# Mutating a minibinder against a Pseudomonas MarR regulator

The target is a MarR family winged helix-turn-helix transcriptional regulator from Pseudomonas.

Target sequence: MFDLQNIGTQQTAMEAFFFGYQAFTAKADEMLARRGLSRVHHRILFFIGKYPGLSMKQLLGYLGVSKQALNTPLRQLLEMDLVESLAAEDDKRKRLLGLTREGAKLELALRREQAKLLQRAFGEAGEAAVEGWLRVNQALGRAHQAATVQE

Starting binder: PLYTAEDVEAARSQSESAIAVGSRAALRVQGRRLSRFMGESRSDDPALPAELRRIYERVLDRYRAAR

The two are predicted to dock like this:
Amino acid sequence: MFDLQNIGTQQTAMEAFFFGYQAFTAKADEMLARRGLSRVHHRILFFIGKYPGLSMKQLLGYLGVSKQALNTPLRQLLEMDLVESLAAEDDKRKRLLGLTREGAKLELALRREQAKLLQRAFGEAGEAAVEGWLRVNQALGRAHQAATVQE
Amino acid sequence: PLYTAEDVEAARSQSESAIAVGSRAALRVQGRRLSRFMGESRSDDPALPAELRRIYERVLDRYRAAR
């Protein structure tokens, strides 16, 4: 029985989260590194893939970074033909982003490797543990989102 | 260049995302990519071009409806 207020239990949870995240990202990091890419590129590919036609303003909002922090990694993805942009129909100065054929293939491959790890971990842990994991992580995400908005 | 089932799977995944977003912008971006993909590439497996065309038609139908 876990005592949620106990410092030792909290440290155990922090350690498990740290190693779980390392395992979750390990294969994707390796695949990205072979192409000279990093986690920031992966996040860009993920959001553009999930929201085709995403504007620059929307992308910045999802990533929670400054325009200056985004400019270099986004330019790299455009130069590598993993992302493309086109002018909006109603505003030629507005750029809409999409994954190219190669960008879409890379993003799906990355996502599938992470899904393999999750599928194995979920199978080992069982349904009740997965439900608890989702609840905890969703609570963390809501708290982070609220703090980010306040800043 | 020859495309494979992996390319079509990625195209399907992207098209599902565009349809879920449902905006004219999302559907236009995806439709343009699919049109270019079909025009510039070929496959040794005749089932793959047929599947890609079905994906394109779904996106195009949604784009027309999104006016």

All structures and binding effects here are model predictions, so experiments might tell a different story.

## 1. A18M and R33M

What happens with a methionine in each of the binder's first two helices?

Result: Predicted affinity decreases sharply. Met18 touches the target's Pro52, as alanine does. Met33 stays against the target's Thr100 but gives up arginine's salt bridge to Glu84 and hydrogen bond to the Leu99 backbone. Helix 1 also loses contacts, so either mutation could be responsible.

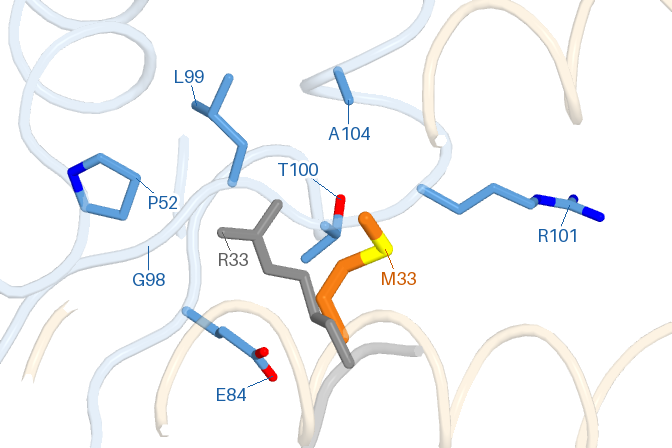
R33M near Glu84, Leu99 and Thr100, with the old side chain gray, the new one orange and target residues blue. Only one of the repeated predictions is pictured each time, with dashes for its possible hydrogen bonds; the description keeps to bonds found in a majority of the models.

## 2. V21Y and R28K

How does tyrosine in helix 1 fare alongside lysine in helix 2?

Result: Predicted affinity decreases. Tyr21 adds the target's Lys50 to valine's contact with Tyr51. Lys28 preserves the salt bridge to the target's Glu89, but loses arginine's packing with Leu86 and hydrogen bond to the Ala87 backbone. Keeping the charge does not keep every interaction.

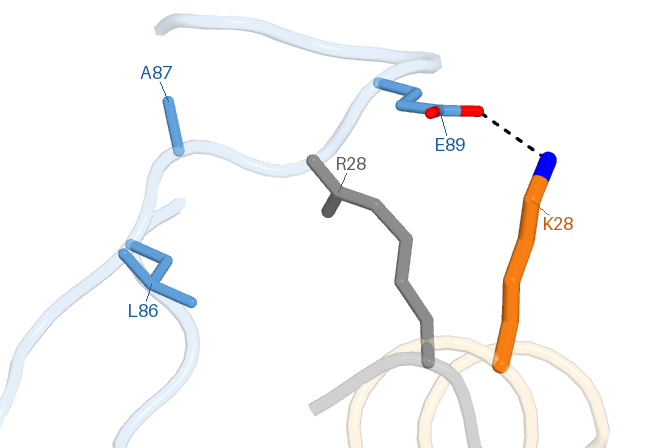
R28K beside the target's Leu86, Ala87 and Glu89.

## 3. V21F and A26Y

What about aromatic rings in helices 1 and 2?

Result: There is a large decrease in predicted affinity. Phe21 reaches the target's Lys50, and Tyr26 extends beyond Pro52 to Gly53 and Gly98. Meanwhile, the binder's Gln14 loses its hold on the target's Gly49. The rings may be too bulky for this stretch of the target.

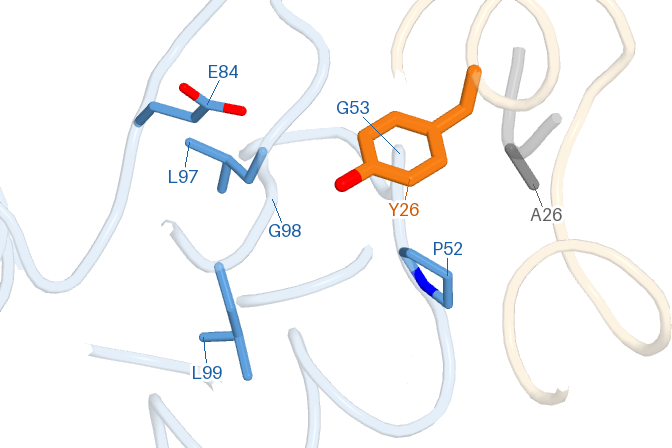
A26Y with the target's Pro52, Gly53 and Gly98.

## 4. A10V and A18S

How does helix 1 respond to replacing two alanines?

Result: Predicted affinity decreases steeply. Val10 adds the target's Leu108 to its neighbors Ala104 and Lys105, while polar Ser18 only grazes Pro52. The binder's Asp7 also stops packing against the target's Lys105. Alanine may simply fit better at one or both sites.

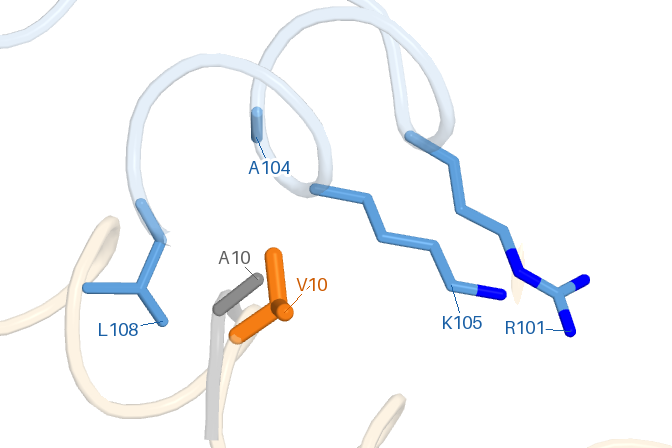
A10V among the target's Ala104, Lys105 and Leu108.

## 5. D7N, A10V and V29R

What if D7N and A10V in helix 1 accompany V29R in helix 2?

Result: Predicted affinity decreases drastically, and the model cannot place the binder reliably. Asn7 lacks the charge that pairs Asp7 with the target's Arg101 and Lys105. Arg29 puts a long, charged chain where valine meets the target's Gly53. Either could hurt, as could the recurring Val10.

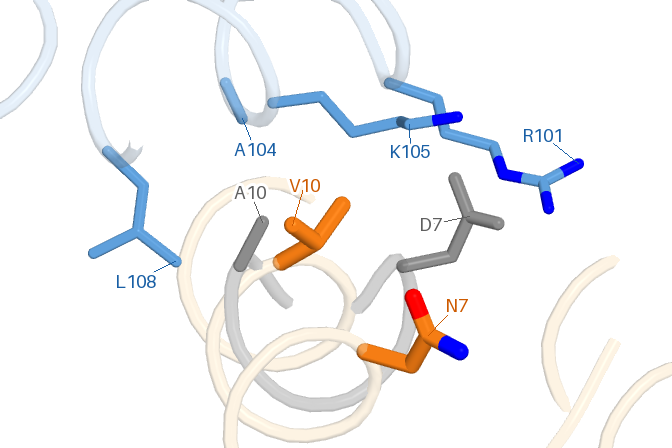
A10V and D7N near the target's Arg101, Ala104 and Lys105.

## 6. L2G and R28Y

What do glycine in the N-terminal loop and tyrosine in helix 2 do?

Result: Predicted affinity increases, and both mutations enter the baseline. Position 2 only brushes the target's Arg101, before and after. Tyr28 rests against the target's Glu89, giving up arginine's salt bridge and backbone hydrogen bond. The binder's Val29 gains contact with the target's Leu96, and its Tyr63 now leans on Glu89. Closer packing may explain the gain, though neither mutation is tested alone.

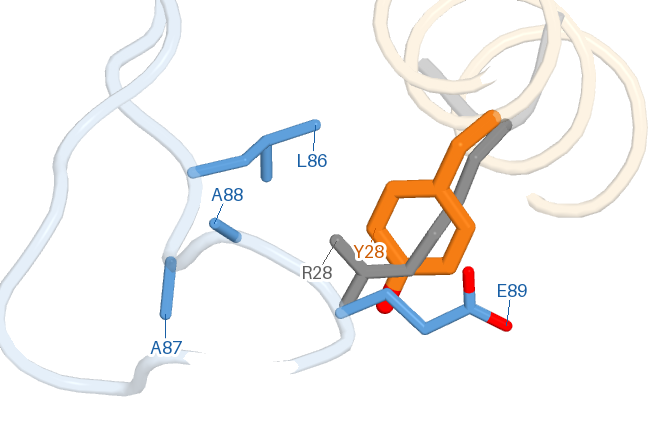
R28Y alongside the target's Leu86, Ala87 and Glu89.

## 7. E6R, Y28V and F37I

How does reversing a charge in helix 1 combine with replacing two rings in helix 2?

Result: Predicted affinity decreases. Arg6 largely loses glutamate's contact with the target's Lys105, and Ile37 loses most of phenylalanine's contact with Arg101. Val28 still meets the target's Glu89, but the binder's Tyr63 no longer packs there. The cost could be spread across all three sites.

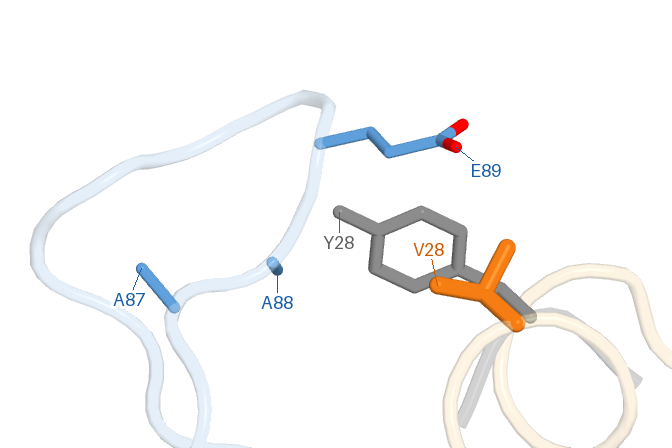
Y28V next to the target's Ala87, Ala88 and Glu89.

## 8. R24S and Y28A

What follows from shortening two side chains in helix 2?

Result: The variant decreases predicted affinity. Ser24 loses arginine's salt bridge to the target's Glu89, and Ala28 hardly reaches that residue. The binder's Tyr63 again loses its packing there, suggesting that a large side chain at 28 helps hold this patch together.

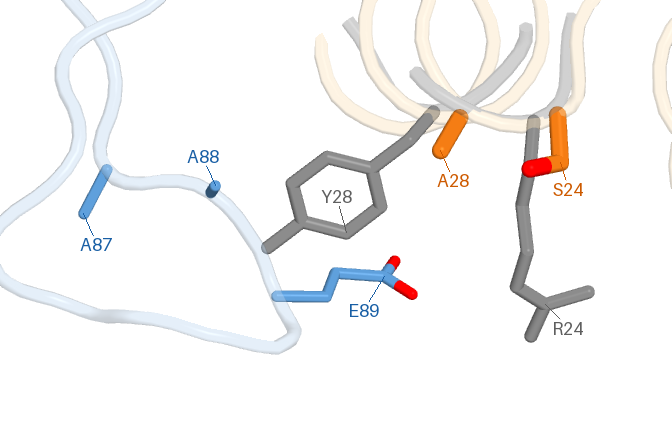
Y28A and R24S near the target's Ala88 and Glu89.

## 9. V29D, R32Q and R33A

What is the effect of making the middle of helix 2 more negative?

Result: Predicted affinity decreases dramatically, with no dependable binding arrangement. Val29 normally sits against the target's Gly53, Leu86 and Leu96, a greasy setting ill-suited to aspartate. Ala33 cannot form arginine's salt bridge to the target's Glu84, while Arg32 has little contact to lose. Both charged replacements at 29 now appear in heavy losses, though neither is isolated.

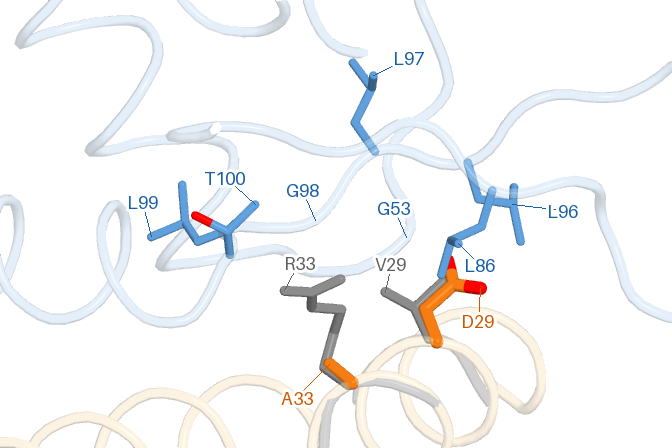
V29D and R33A laid onto the baseline's pose, near the target's Gly53, Leu86 and Leu96.

## 10. E9Q, A25L and R33T

How do glutamine in helix 1 and leucine and threonine in helix 2 compare?

Result: Predicted affinity is about the same, so the baseline stays. Gln9 trades a salt bridge to the target's Arg112 for a hydrogen bond, and Leu25 makes fuller contact with Leu96. Thr33 loses the bridge to the target's Glu84, while the binder's Arg36 gains one to Asp81. Arginine at 33 appears replaceable, at least in this company.

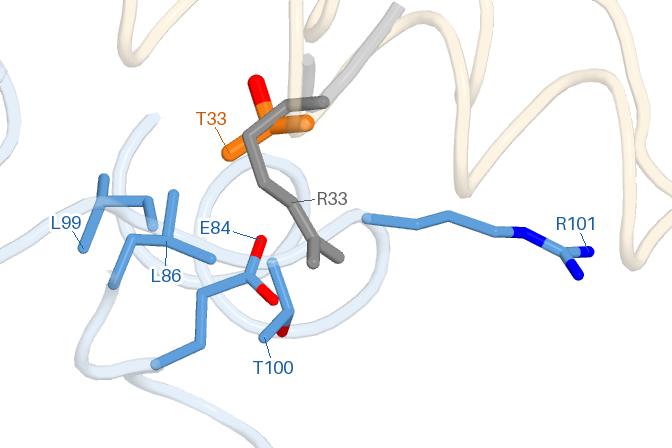
R33T facing the target's Glu84, Leu86 and Leu99.

## 11. D7V, E9Y and S17A

What if helix 1 swaps three polar residues for more hydrophobic ones?

Result: A steep decrease in predicted affinity follows. Val7 and Tyr9 touch the same basic target residues, but without salt bridges to Arg101, Lys105 and Arg112. Ala17 cannot make serine's hydrogen bond to the target's Gly49 backbone. Packing alone seems a poor substitute for these polar interactions.

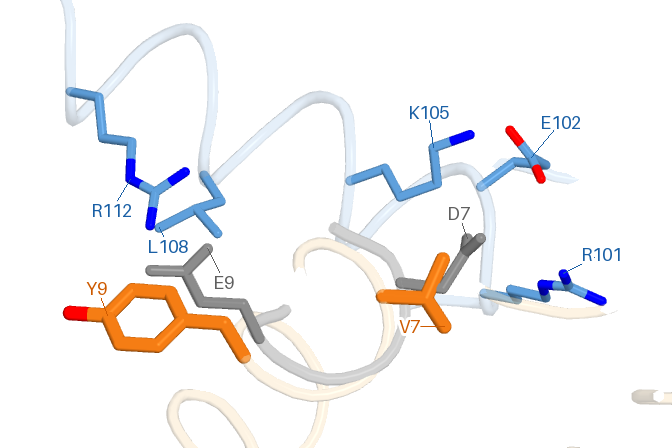
D7V and E9Y opposite the target's Arg101, Lys105 and Arg112.

## 12. E6L, Q14N and R36I

How do E6L and Q14N in helix 1 combine with R36I in helix 2?

Result: Predicted affinity decreases severely, and the binder's placement becomes uncertain. Asn14 may be too short to fill glutamine's place among the target's Gly49, Leu99 and Ala104. Ile36 cannot form arginine's salt bridge to the target's Glu84, and Leu6 removes an acid beside Lys105. Their separate effects are unknown.

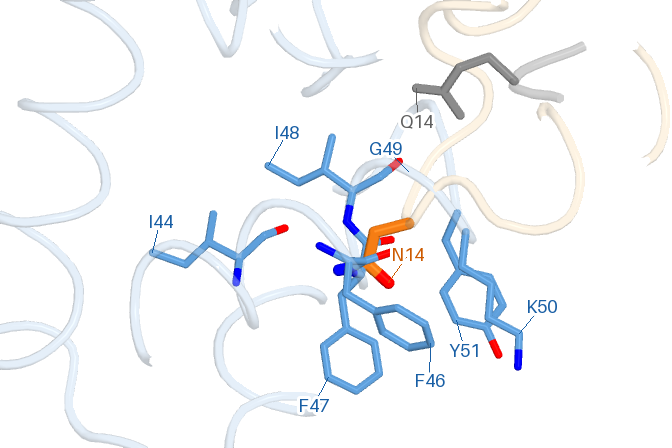
Q14N laid onto the baseline's pose, near the target's Ile48, Gly49 and Lys50.

## 13. E6Y, A25D and R33M

What about tyrosine in helix 1, with aspartate and methionine in helix 2?

Result: Predicted affinity increases, and all three mutations join the baseline. Tyr6 reaches past the target's Lys105 to Leu108, Ala109 and Arg112, and hydrogen-bonds to the Ala109 backbone. Asp25 forms a salt bridge with the target's Lys94, despite nearby Asp90. Met33 exchanges a salt bridge for packing against the target's Glu84, Leu86 and Leu99, while the binder's Arg36 gains a bridge to Asp81.

Since R33M also appears in variant 1, suspicion for that loss shifts toward A18M.

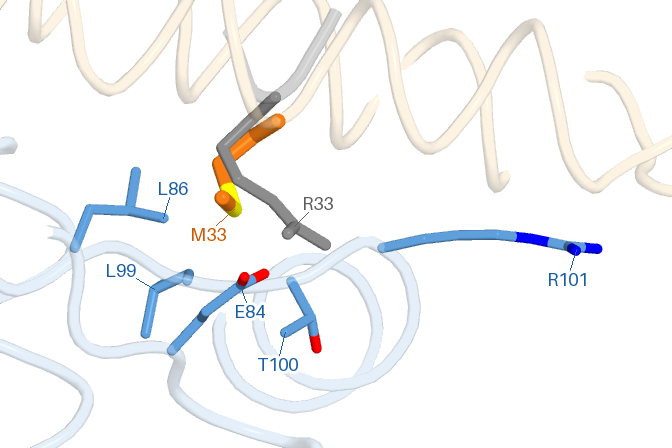
R33M with the target's Glu84, Leu86 and Leu99.

## 14. Y3W, E9R and Y63F

What do mutations in the N-terminal loop, helix 1 and helix 3 do together?

Result: Predicted affinity holds roughly steady, and the baseline stays. Trp3 makes fuller contact with the target's Arg101. Arg9 touches the target's Leu108 but replaces the salt bridge to Arg112 with like charges. Phe63 lacks the hydroxyl that bonds to the target's Glu89. These polar contacts may be minor, or the new packing may compensate.

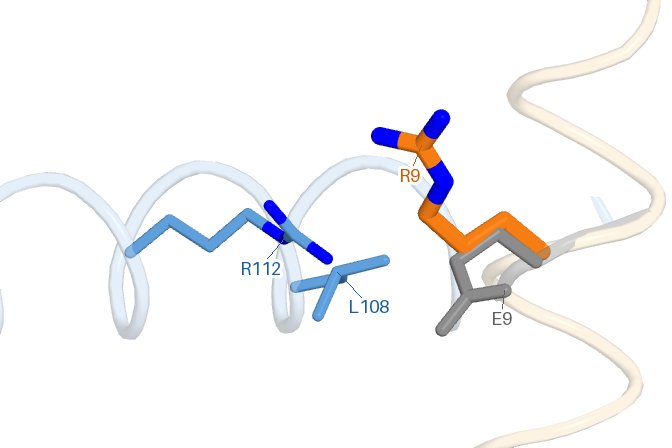
E9R near the target's Leu108 and Arg112.

## 15. Y6S, Q14L and Y63E

How do serine and leucine in helix 1 fare with glutamate in helix 3?

Result: There is little change in predicted affinity, and none of the mutations is kept. Ser6 sheds nearly all of tyrosine's contacts, and Glu63 brings a like charge to the target's Glu89. Leu14 still meets the target's Gly49 and Leu99. The contacts do not explain this tolerance, which cautions against crediting Tyr6 alone for variant 13.

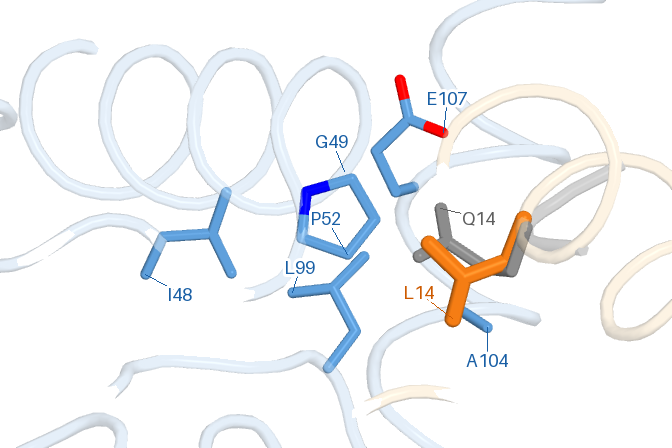
Q14L among the target's Gly49, Leu99 and Ala104.

## 16. R32I and M33S

What happens with isoleucine and serine side by side in helix 2?

Result: Predicted affinity is essentially unchanged, as is the baseline. Ile32 lies against the target's Leu86, as arginine does, while Ser33 only skims Glu84 and Leu99. Methionine's packing therefore seems dispensable here.

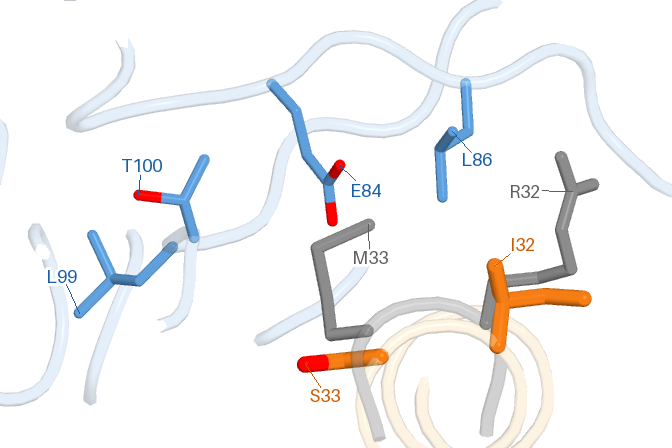
M33S and R32I near the target's Glu84, Leu86 and Leu99.

## What this target wants from a binder

The best design is variant 13, which carries L2G, E6Y, A25D, R28Y and R33M and is predicted to bind better than the start.

Final binder: PGYTAYDVEAARSQSESAIAVGSRDALYVQGRMLSRFMGESRSDDPALPAELRRIYERVLDRYRAAR

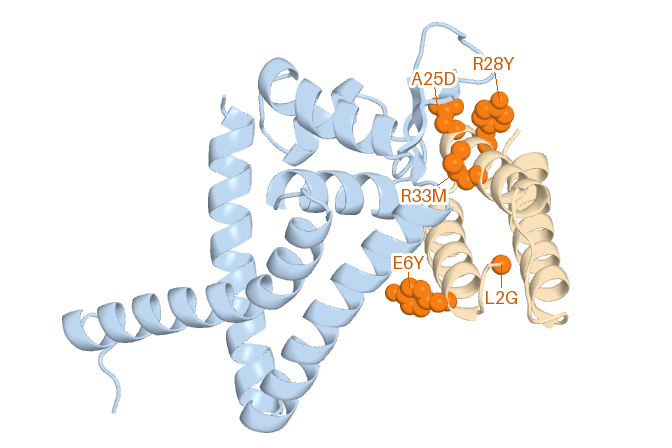
The final complex, with the target pale blue, the binder pale orange and mutated side chains as orange spheres.

Every variant combines mutations, so individual preferences are inferences. In helix 1, the predictions favor an acid at 7 facing the target's Arg101 and Lys105, small alanines at 10 and 18, and serine at 17 for the target's Gly49 backbone. Glutamine or leucine suits position 14.

In helix 2, they favor Arg24 and Tyr28 around the target's Glu89, hydrophobic Val29 against its Leu86 and Leu96, Arg36 facing its Asp81 and Glu84, and Phe37 against its Arg101. Tyr6 and Asp25 arrive with a gain, though Tyr6 can be replaced. Binder positions 9, 32, 33 and 63 also look forgiving.

The predictions argue against charge at 29, rings at 21 or 26, shrinking 28, and stripping helix 1 of its polar interactions.